User: Target, a Bacteroidota GTP cyclohydrolase: MAFIFPKTLEECFKQIDGFWHDSIKVKVKQWTEDEFSGKAHHGFGMWLRNNWQLWGGSRLSKYFNNLGIFHPDDMSGIILDSYHRYLTGKEIKLEEQINFYQEYWRNANEQNKKK
Starting binder: NRRRRRRRLERMLRKADETLEEFGLAGNPELQAILYTILLVYSSLDDPEEIRDYVLAVEESAEEYHERLPEIPEETLRRVFRRLFEEAERVRRE

This is the structural model for those sequences.
Amino acid sequence: MAFIFPKTLEECFKQIDGFWHDSIKVKVKQWTEDEFSGKAHHGFGMWLRNNWQLWGGSRLSKYFNNLGIFHPDDMSGIILDSYHRYLTGKEIKLEEQINFYQEYWRNANEQNKKK
Amino acid sequence: NRRRRRRRLERMLRKADETLEEFGLAGNPELQAILYTILLVYSSLDDPEEIRDYVLAVEESAEEYHERLPEIPEETLRRVFRRLFEEAERVRRE
Repeated sequence: MAFIFPKTLEECFKQIDGFWHDSIKVKVKQWTEDEFSGKAHHGFGMWLRNNWQLWGGSRLSKYFNNLGIFHPDDMSGIILDSYHRYLTGKEIKLEEQINFYQEYWRNANEQNKKK
Repeated sequence: NRRRRRRRLERMLRKADETLEEFGLAGNPELQAILYTILLVYSSLDDPEEIRDYVLAVEESAEEYHERLPEIPEETLRRVFRRLFEEAERVRRE
């Protein structure tokens, strides 16, 4: 398969599915979502941020920007959590994930104004 | 502790990049992702029998990965995985 930048969350899943043999998926399914995303953040998560250009200038970064998500760490966090939900047959609940990060940044901005 | 486990994984990831360079495969981002996910799982395992079974399963998966990456011979992928686990084992032992 030629290396093609994913443009949407669903395209991210298709590419990640291609990286992971069943022996990997079986083990990852045994983790909680938080265990998976925490373990993956500095390795595979960093690979996602760098190779899918989440720092900017890609259709994928724009996809997230249009949803109200601007920080690459939040983008890769959504991708990792959503992939684990996809892999384990759970609802993605993307709007809930987006709202969580928007609330986080809203609260952080209000704390900075109270200096 | 989490910081020690993170540092150990980070060392293993560096060894994966070095392995790719040794095999002339450093320009393949998909293979890099594959090695990173292999090590993500490897670093989480503690039971020697589980580690052995996982390593064998990954090495046997070389045929399927060759189908996705036909420019890389199956035996080359198998050798990359073996070298990866040799280096990962050294990191694991301190």
What is the site like?

Expert: It is largely helical and aromatic. Target helices supply F19, I24, K27, F36, K39, F44 and W47, and loops add F3, W20, H21 and W31. The binder lays its second helix across them, flanked by its first and third.

All structures and binding effects here are computed, not measured. Each mutant is built on and compared with the incumbent, the best design so far, and its swaps carry forward only if it takes over.

User: Evaluate P29F/V41I/E50K/Y65A. Binder P29 touches target F3 and W47, V41 touches I24 and K27, E50 salt-bridges K27, and Y65 hydrogen-bonds to the F19 and H21 backbone.

Expert: Predicted affinity falls sharply. The binder docks differently, with F29 among target W20, W31, F36 and F44, and the other swapped residues lose steady contact. Losing the salt bridge and hydrogen bonds probably contributes.

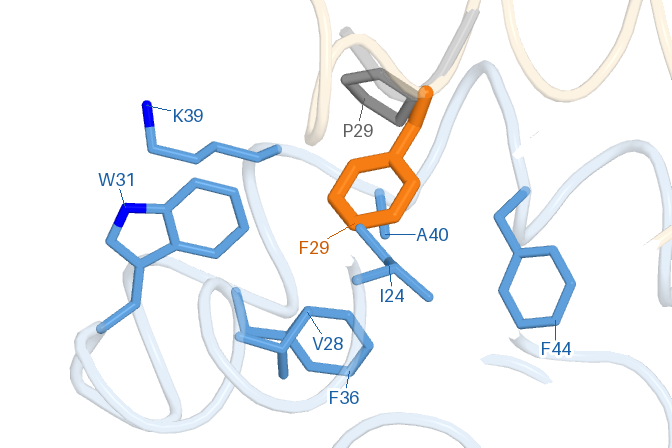
P29F overlaid near target W31, F36 and F44, with the old side chain gray, the new orange and target residues blue. The close-ups each come from a single predicted structure, whose polar contacts are dashed; the text counts only contacts that most of the models share.

User: Does E30K make a weaker binder? E30, on helix 2, rests against target F3 and F19.

Expert: Not weaker, just equivalent in the prediction, so the incumbent stays. K30 keeps target F19, and binder R68 gains a hydrogen bond to target W20's backbone. Charge seems to matter little here.

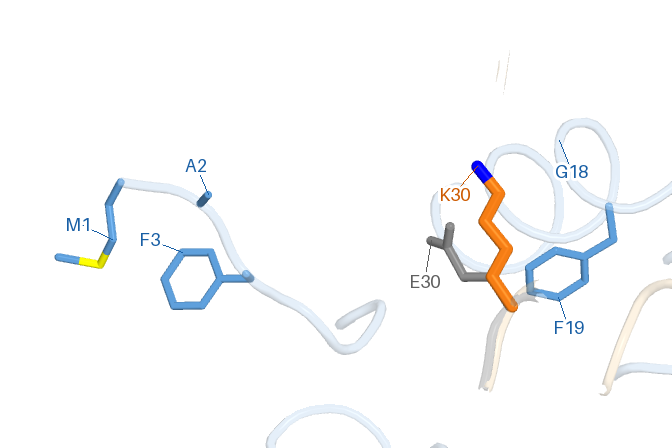
E30K beside target F3 and F19.

User: Is binding enhanced by R6M/A33L/I34R? R6 touches target H42, A33 touches F19 and W47, and I34 touches F19.

Expert: No, predicted binding is greatly diminished, and no reliable complex emerges. Added bulk and charge beside target F19 are suspects, but neither is isolated.

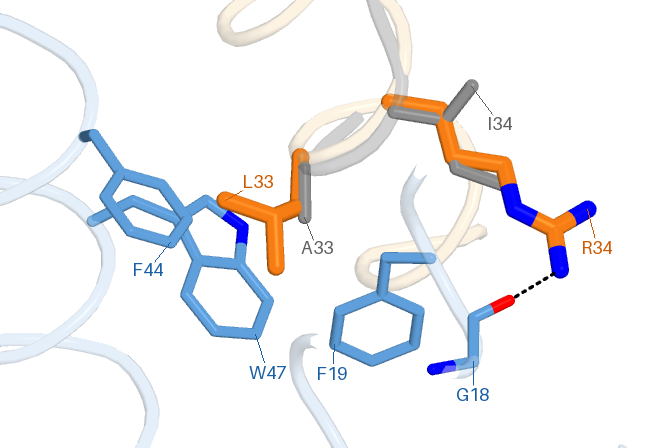
A33L and I34R near target F19, F44 and W47.

User: Evaluate P29V/E30R/T37D/I38M. P29 and E30 share target F3, T37 hydrogen-bonds to W20 and touches F44, and I38 grazes I24.

Expert: Predicted affinity drops steeply, and the binder's placement becomes uncertain. Burying D37's charge among aromatic rings may be costly.

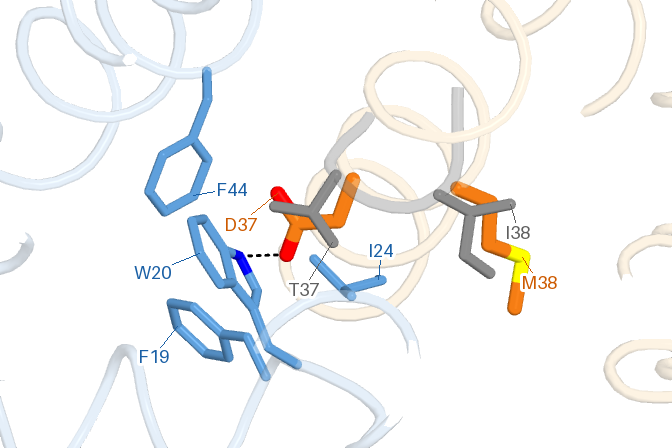
T37D and I38M near target W20, I24 and F44.

User: Does I34Y weaken binding? I34 leans on target F19.

Expert: Yes, it is predicted to be much weaker. Y34 reaches target W20 and H21, while binder Y65 loses its backbone hydrogen bonds to target F19 and H21. The new ring apparently displaces a more useful one.

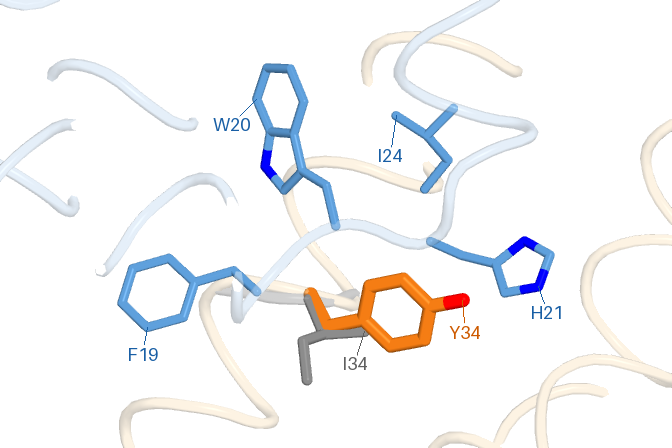
I34Y beside target F19, W20 and H21.

User: Is binding enhanced by Q32Y/Y54E/A57T? Q32 hydrogen-bonds to target W47, Y54 covers I24, and A57 brushes H21 and S23.

Expert: No, it is computed to be far poorer, with no trustworthy docking. Replacing a hydrogen-bonding amide and putting charge against target I24 could both hurt.

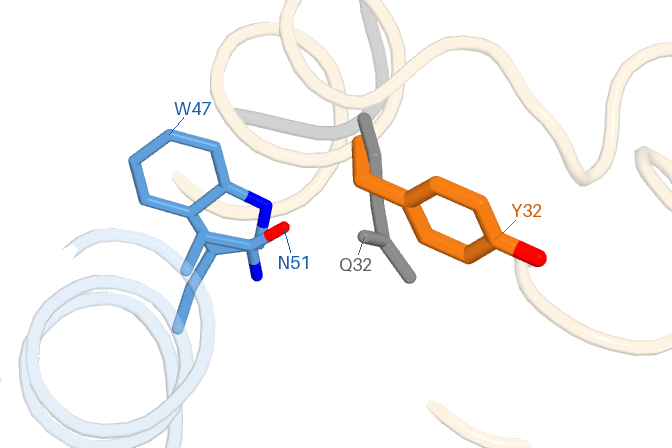
Q32Y near target W47 and N51.

User: Evaluate Y54F, on helix 3, where the tyrosine lies against target I24.

Expert: Predicted affinity increases, and this mutant becomes the incumbent. F54 keeps the same contact. Only the hydroxyl goes, so a fully nonpolar ring probably suits that isoleucine better.

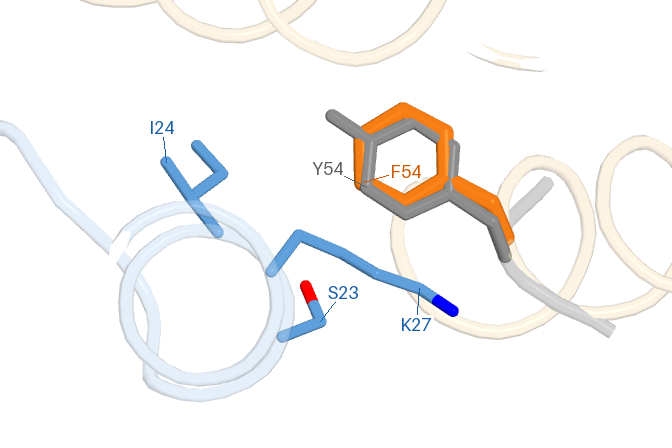
Y54F beside target S23, I24 and K27.

User: Does A33F make a weaker binder? A33 sits against target F19 and W47.

Expert: Yes, far weaker by prediction. F33 also reaches target I16, W20 and F44, but binder P29 leaves target F3 and binder R68 stops resting on target G18. The ring may crowd this version of the interface.

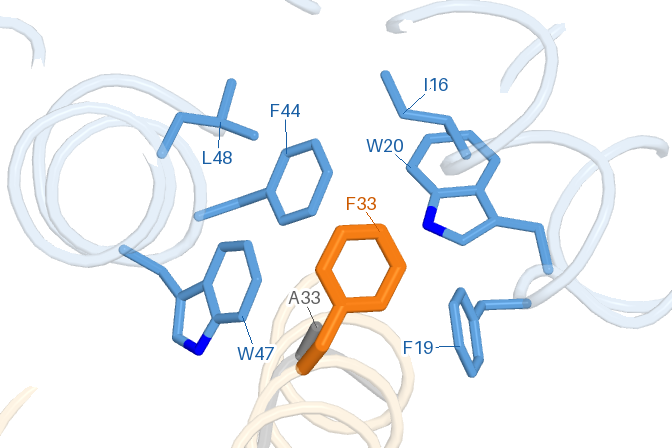
A33F among target I16, F19, W20, F44 and W47.

User: Is binding enhanced by E30A/V41L/E59S? E30 touches target F19, V41 touches I24 and K27, and E59 has no lasting contact.

Expert: No, modelled binding is much diminished. The binder slides, bringing A30 to target F3 and L41 to W20, and loses its hold on target H42 and a hydrogen bond to W47. Leucine may be too long here.

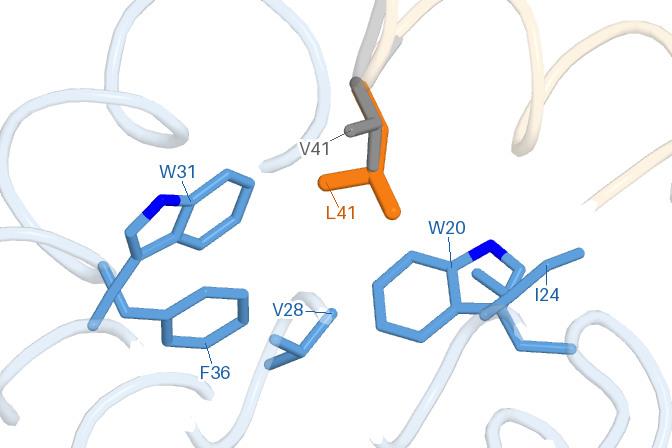
V41L overlaid near target W20, I24 and W31.

User: Evaluate R6N/I34L/Y36W/L40V. R6 touches target H42, I34 touches F19, Y36 covers G43 and W47, and L40 nestles among W31, F36, K39 and A40.

Expert: Predicted affinity decreases greatly. N6 disengages, L34 only skims the target, W36 moves toward target M46, and V40 misses target F36. Valine may underfill that pocket.

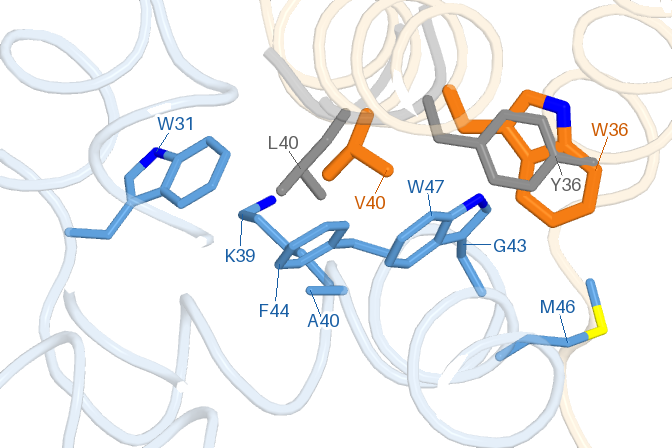
L40V and Y36W near target W31, K39, M46 and W47.

User: Does Y36M/V41T/E64S weaken binding? Y36 covers target G43 and W47, V41 touches I24 and K27, and E64 hydrogen-bonds to H21.

Expert: Yes, markedly, in the model. M36 keeps its partners, T41 trades target I24 for W31, and S64 loses the hydrogen bond. Binder L40 also leaves target W31 and F36, suggesting a loosened core.

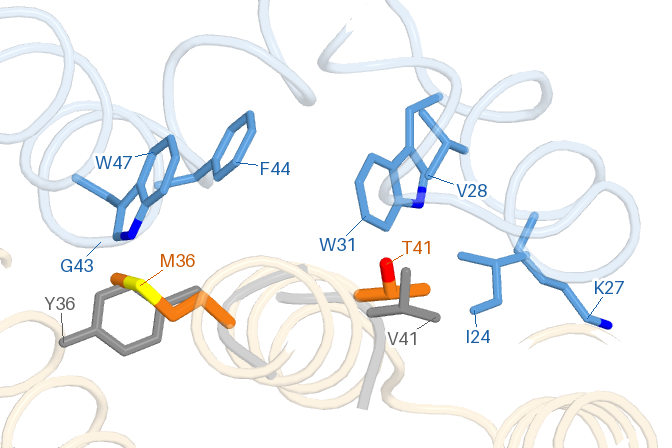
V41T and Y36M near target K27, W31 and W47.

User: Is binding enhanced by E30K/A33F/T37S/R68K? E30 touches target F19, A33 touches F19 and W47, T37 touches W20, I24 and F44, and R68 hydrogen-bonds to G18's backbone.

Expert: Yes, it is predicted to be enhanced, giving a new incumbent. F33 settles among target I16, F19, W20, F44 and W47, S37 hydrogen-bonds to W20, and K30 and K68 touch F19. Since A33F alone fares badly, context matters. The smaller serine, a helical turn away, may make room for the ring, though no mutant isolates that.

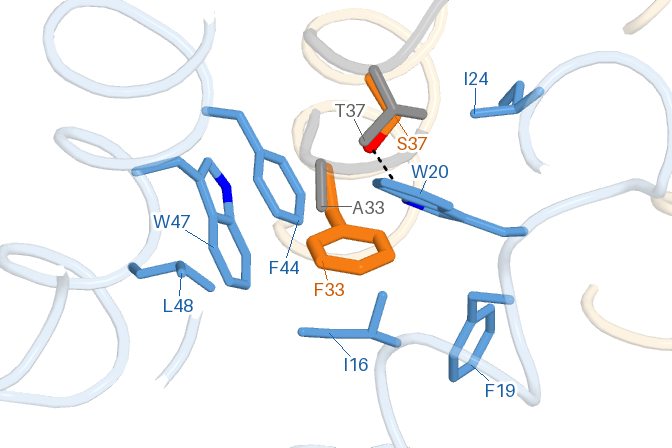
A33F and T37S among target F19, W20, F44 and W47.

User: Evaluate L13Q/Q32T/S61K/Y65L. L13 grazes target G43, Q32 hydrogen-bonds to W47, S61 touches H21, and Y65 bonds to the F19 and H21 backbone.

Expert: Predicted affinity falls a long way. Q13 stays marginal and K61 still touches target H21, but T32 loses its hydrogen bond and L65 loses steady contact. Those missing polar anchors are a likely cause.

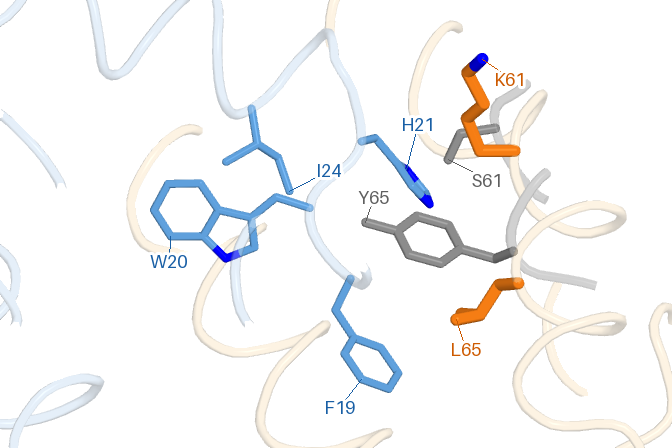
Y65L and S61K near target F19 and H21.

User: Does L9N/S44H/V58I make a weaker binder? L9 brushes target K39 and G43, S44 touches W31 and K39, and V58 grazes S23.

Expert: Not weaker; it is predicted to be stronger, and takes over as incumbent. N9 has no stable contact, H44 keeps target W31 and K39, and I58 reaches target I24. Binder Y65 also regains its packing against target F19. Fuller coverage of I24 and W31 may explain it, though the swaps cannot be separated.

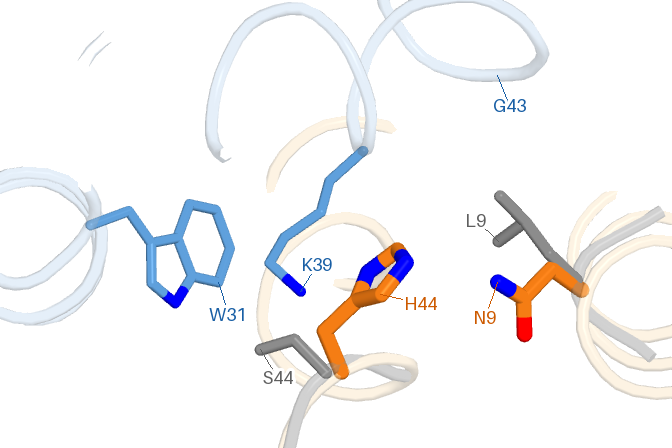
S44H and L9N near target W31, K39 and G43.

User: Is binding enhanced by P29I/Y36D/I38V/E64D? P29 touches target F3, Y36 covers W47, I38 skims I24, and E64 hydrogen-bonds to H21.

Expert: No, predicted binding is greatly reduced. I29 moves to target I4, V38 stays peripheral, and D36 and D64 hardly reach their partners. Binder Q32 also loses its bond to target W47. Aspartate seems too short at both positions.

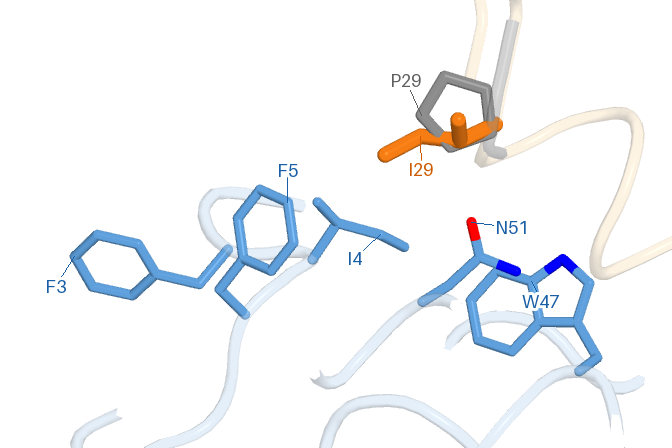
P29I near target F3, I4 and W47.

User: Evaluate S37K/I58T/S61N. S37 hydrogen-bonds to target W20 and touches F44, I58 touches I24, and S61 touches H21.

Expert: Predicted affinity decreases sharply, without a dependable binding mode. Lysine probably fits poorly in serine's small space between aromatic rings.

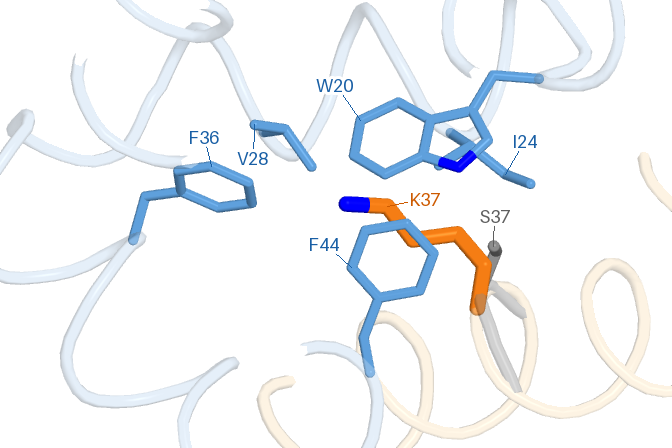
S37K overlaid near target W20, I24 and F44.

User: Does Y36R/L40K/E64V/K68R weaken binding? Y36 covers target W47, L40 sits among W20, W31 and F36, and E64 and K68 hydrogen-bond to H21 and G18, respectively.

Expert: Yes, the prediction is far weaker and cannot place the binder with confidence. Putting charges on the hydrophobic face is the likeliest problem.

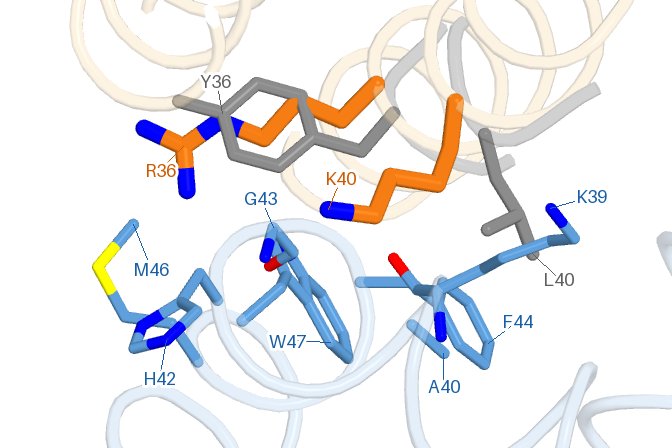
L40K and Y36R overlaid near target K39, F44 and W47.

User: Is binding enhanced by P29L/F33Y/H44E? P29 touches target F3, F33 fills the pocket around F19, W20 and W47, and H44 touches W31 and K39.

Expert: No, predicted binding is diminished. Y33 hydrogen-bonds to target I16's backbone and E44 salt-bridges target K39, but L29 and Y33 leave target F3, and Y33 also leaves W20. The new polar contacts apparently fail to repay the lost packing.

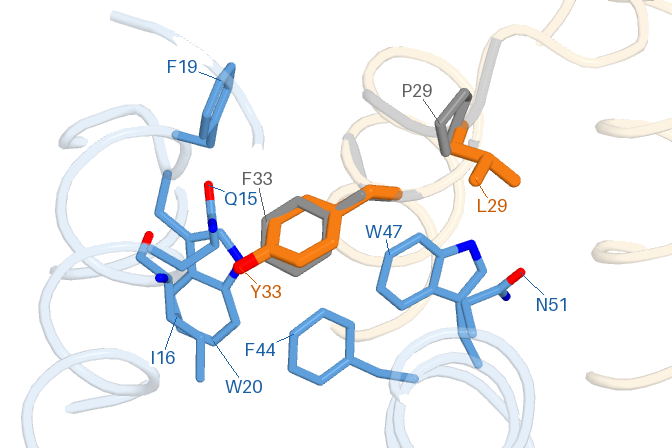
F33Y and P29L near target I16, F19, W20 and W47.

User: Which design is best overall?

Expert: The one carrying L9N/E30K/A33F/T37S/S44H/Y54F/V58I/R68K, predicted to bind far better than the start, with a confidently modelled interface.

Its sequence: NRRRRRRRNERMLRKADETLEEFGLAGNPKLQFILYSILLVYSHLDDPEEIRDFVLAIEESAEEYHEKLPEIPEETLRRVFRRLFEEAERVRRE

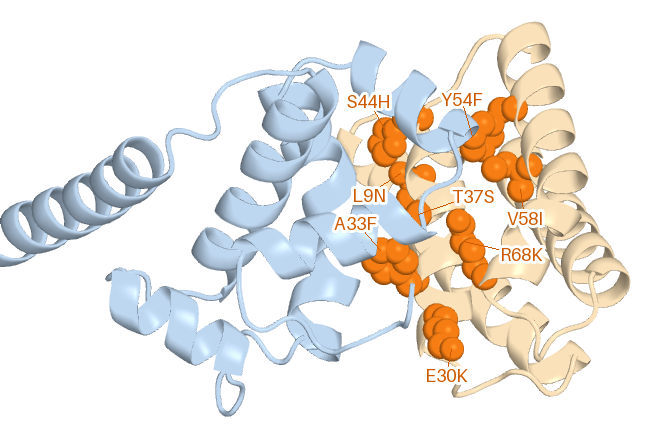
The final complex, with the target pale blue, the binder pale orange and changed side chains as orange spheres.

User: What does this target want from a binder?

Expert: The predictions favor a snug hydrophobic center on binder helix 2: phenylalanine at 33 in the aromatic pocket, accompanied by a small serine at 37 bonding to target W20, leucine at 40 against target W31 and F36, and tyrosine at 36 over target W47. Nonpolar binder V41, F54 and I58 cover target I24, and binder H44 meets target W31.

Around that center, they favor keeping polar anchors: binder Q32 to target W47, E50 to K27, E64 to H21, and Y65 to the F19 and H21 backbone.

They disfavor tyrosine at binder position 34, phenylalanine at 33 without accompanying swaps, and mutants that put charge at 36, 37 or 40, replace P29 or shorten the anchors. Most of these preferences come from combined swaps, so individual contributions remain uncertain.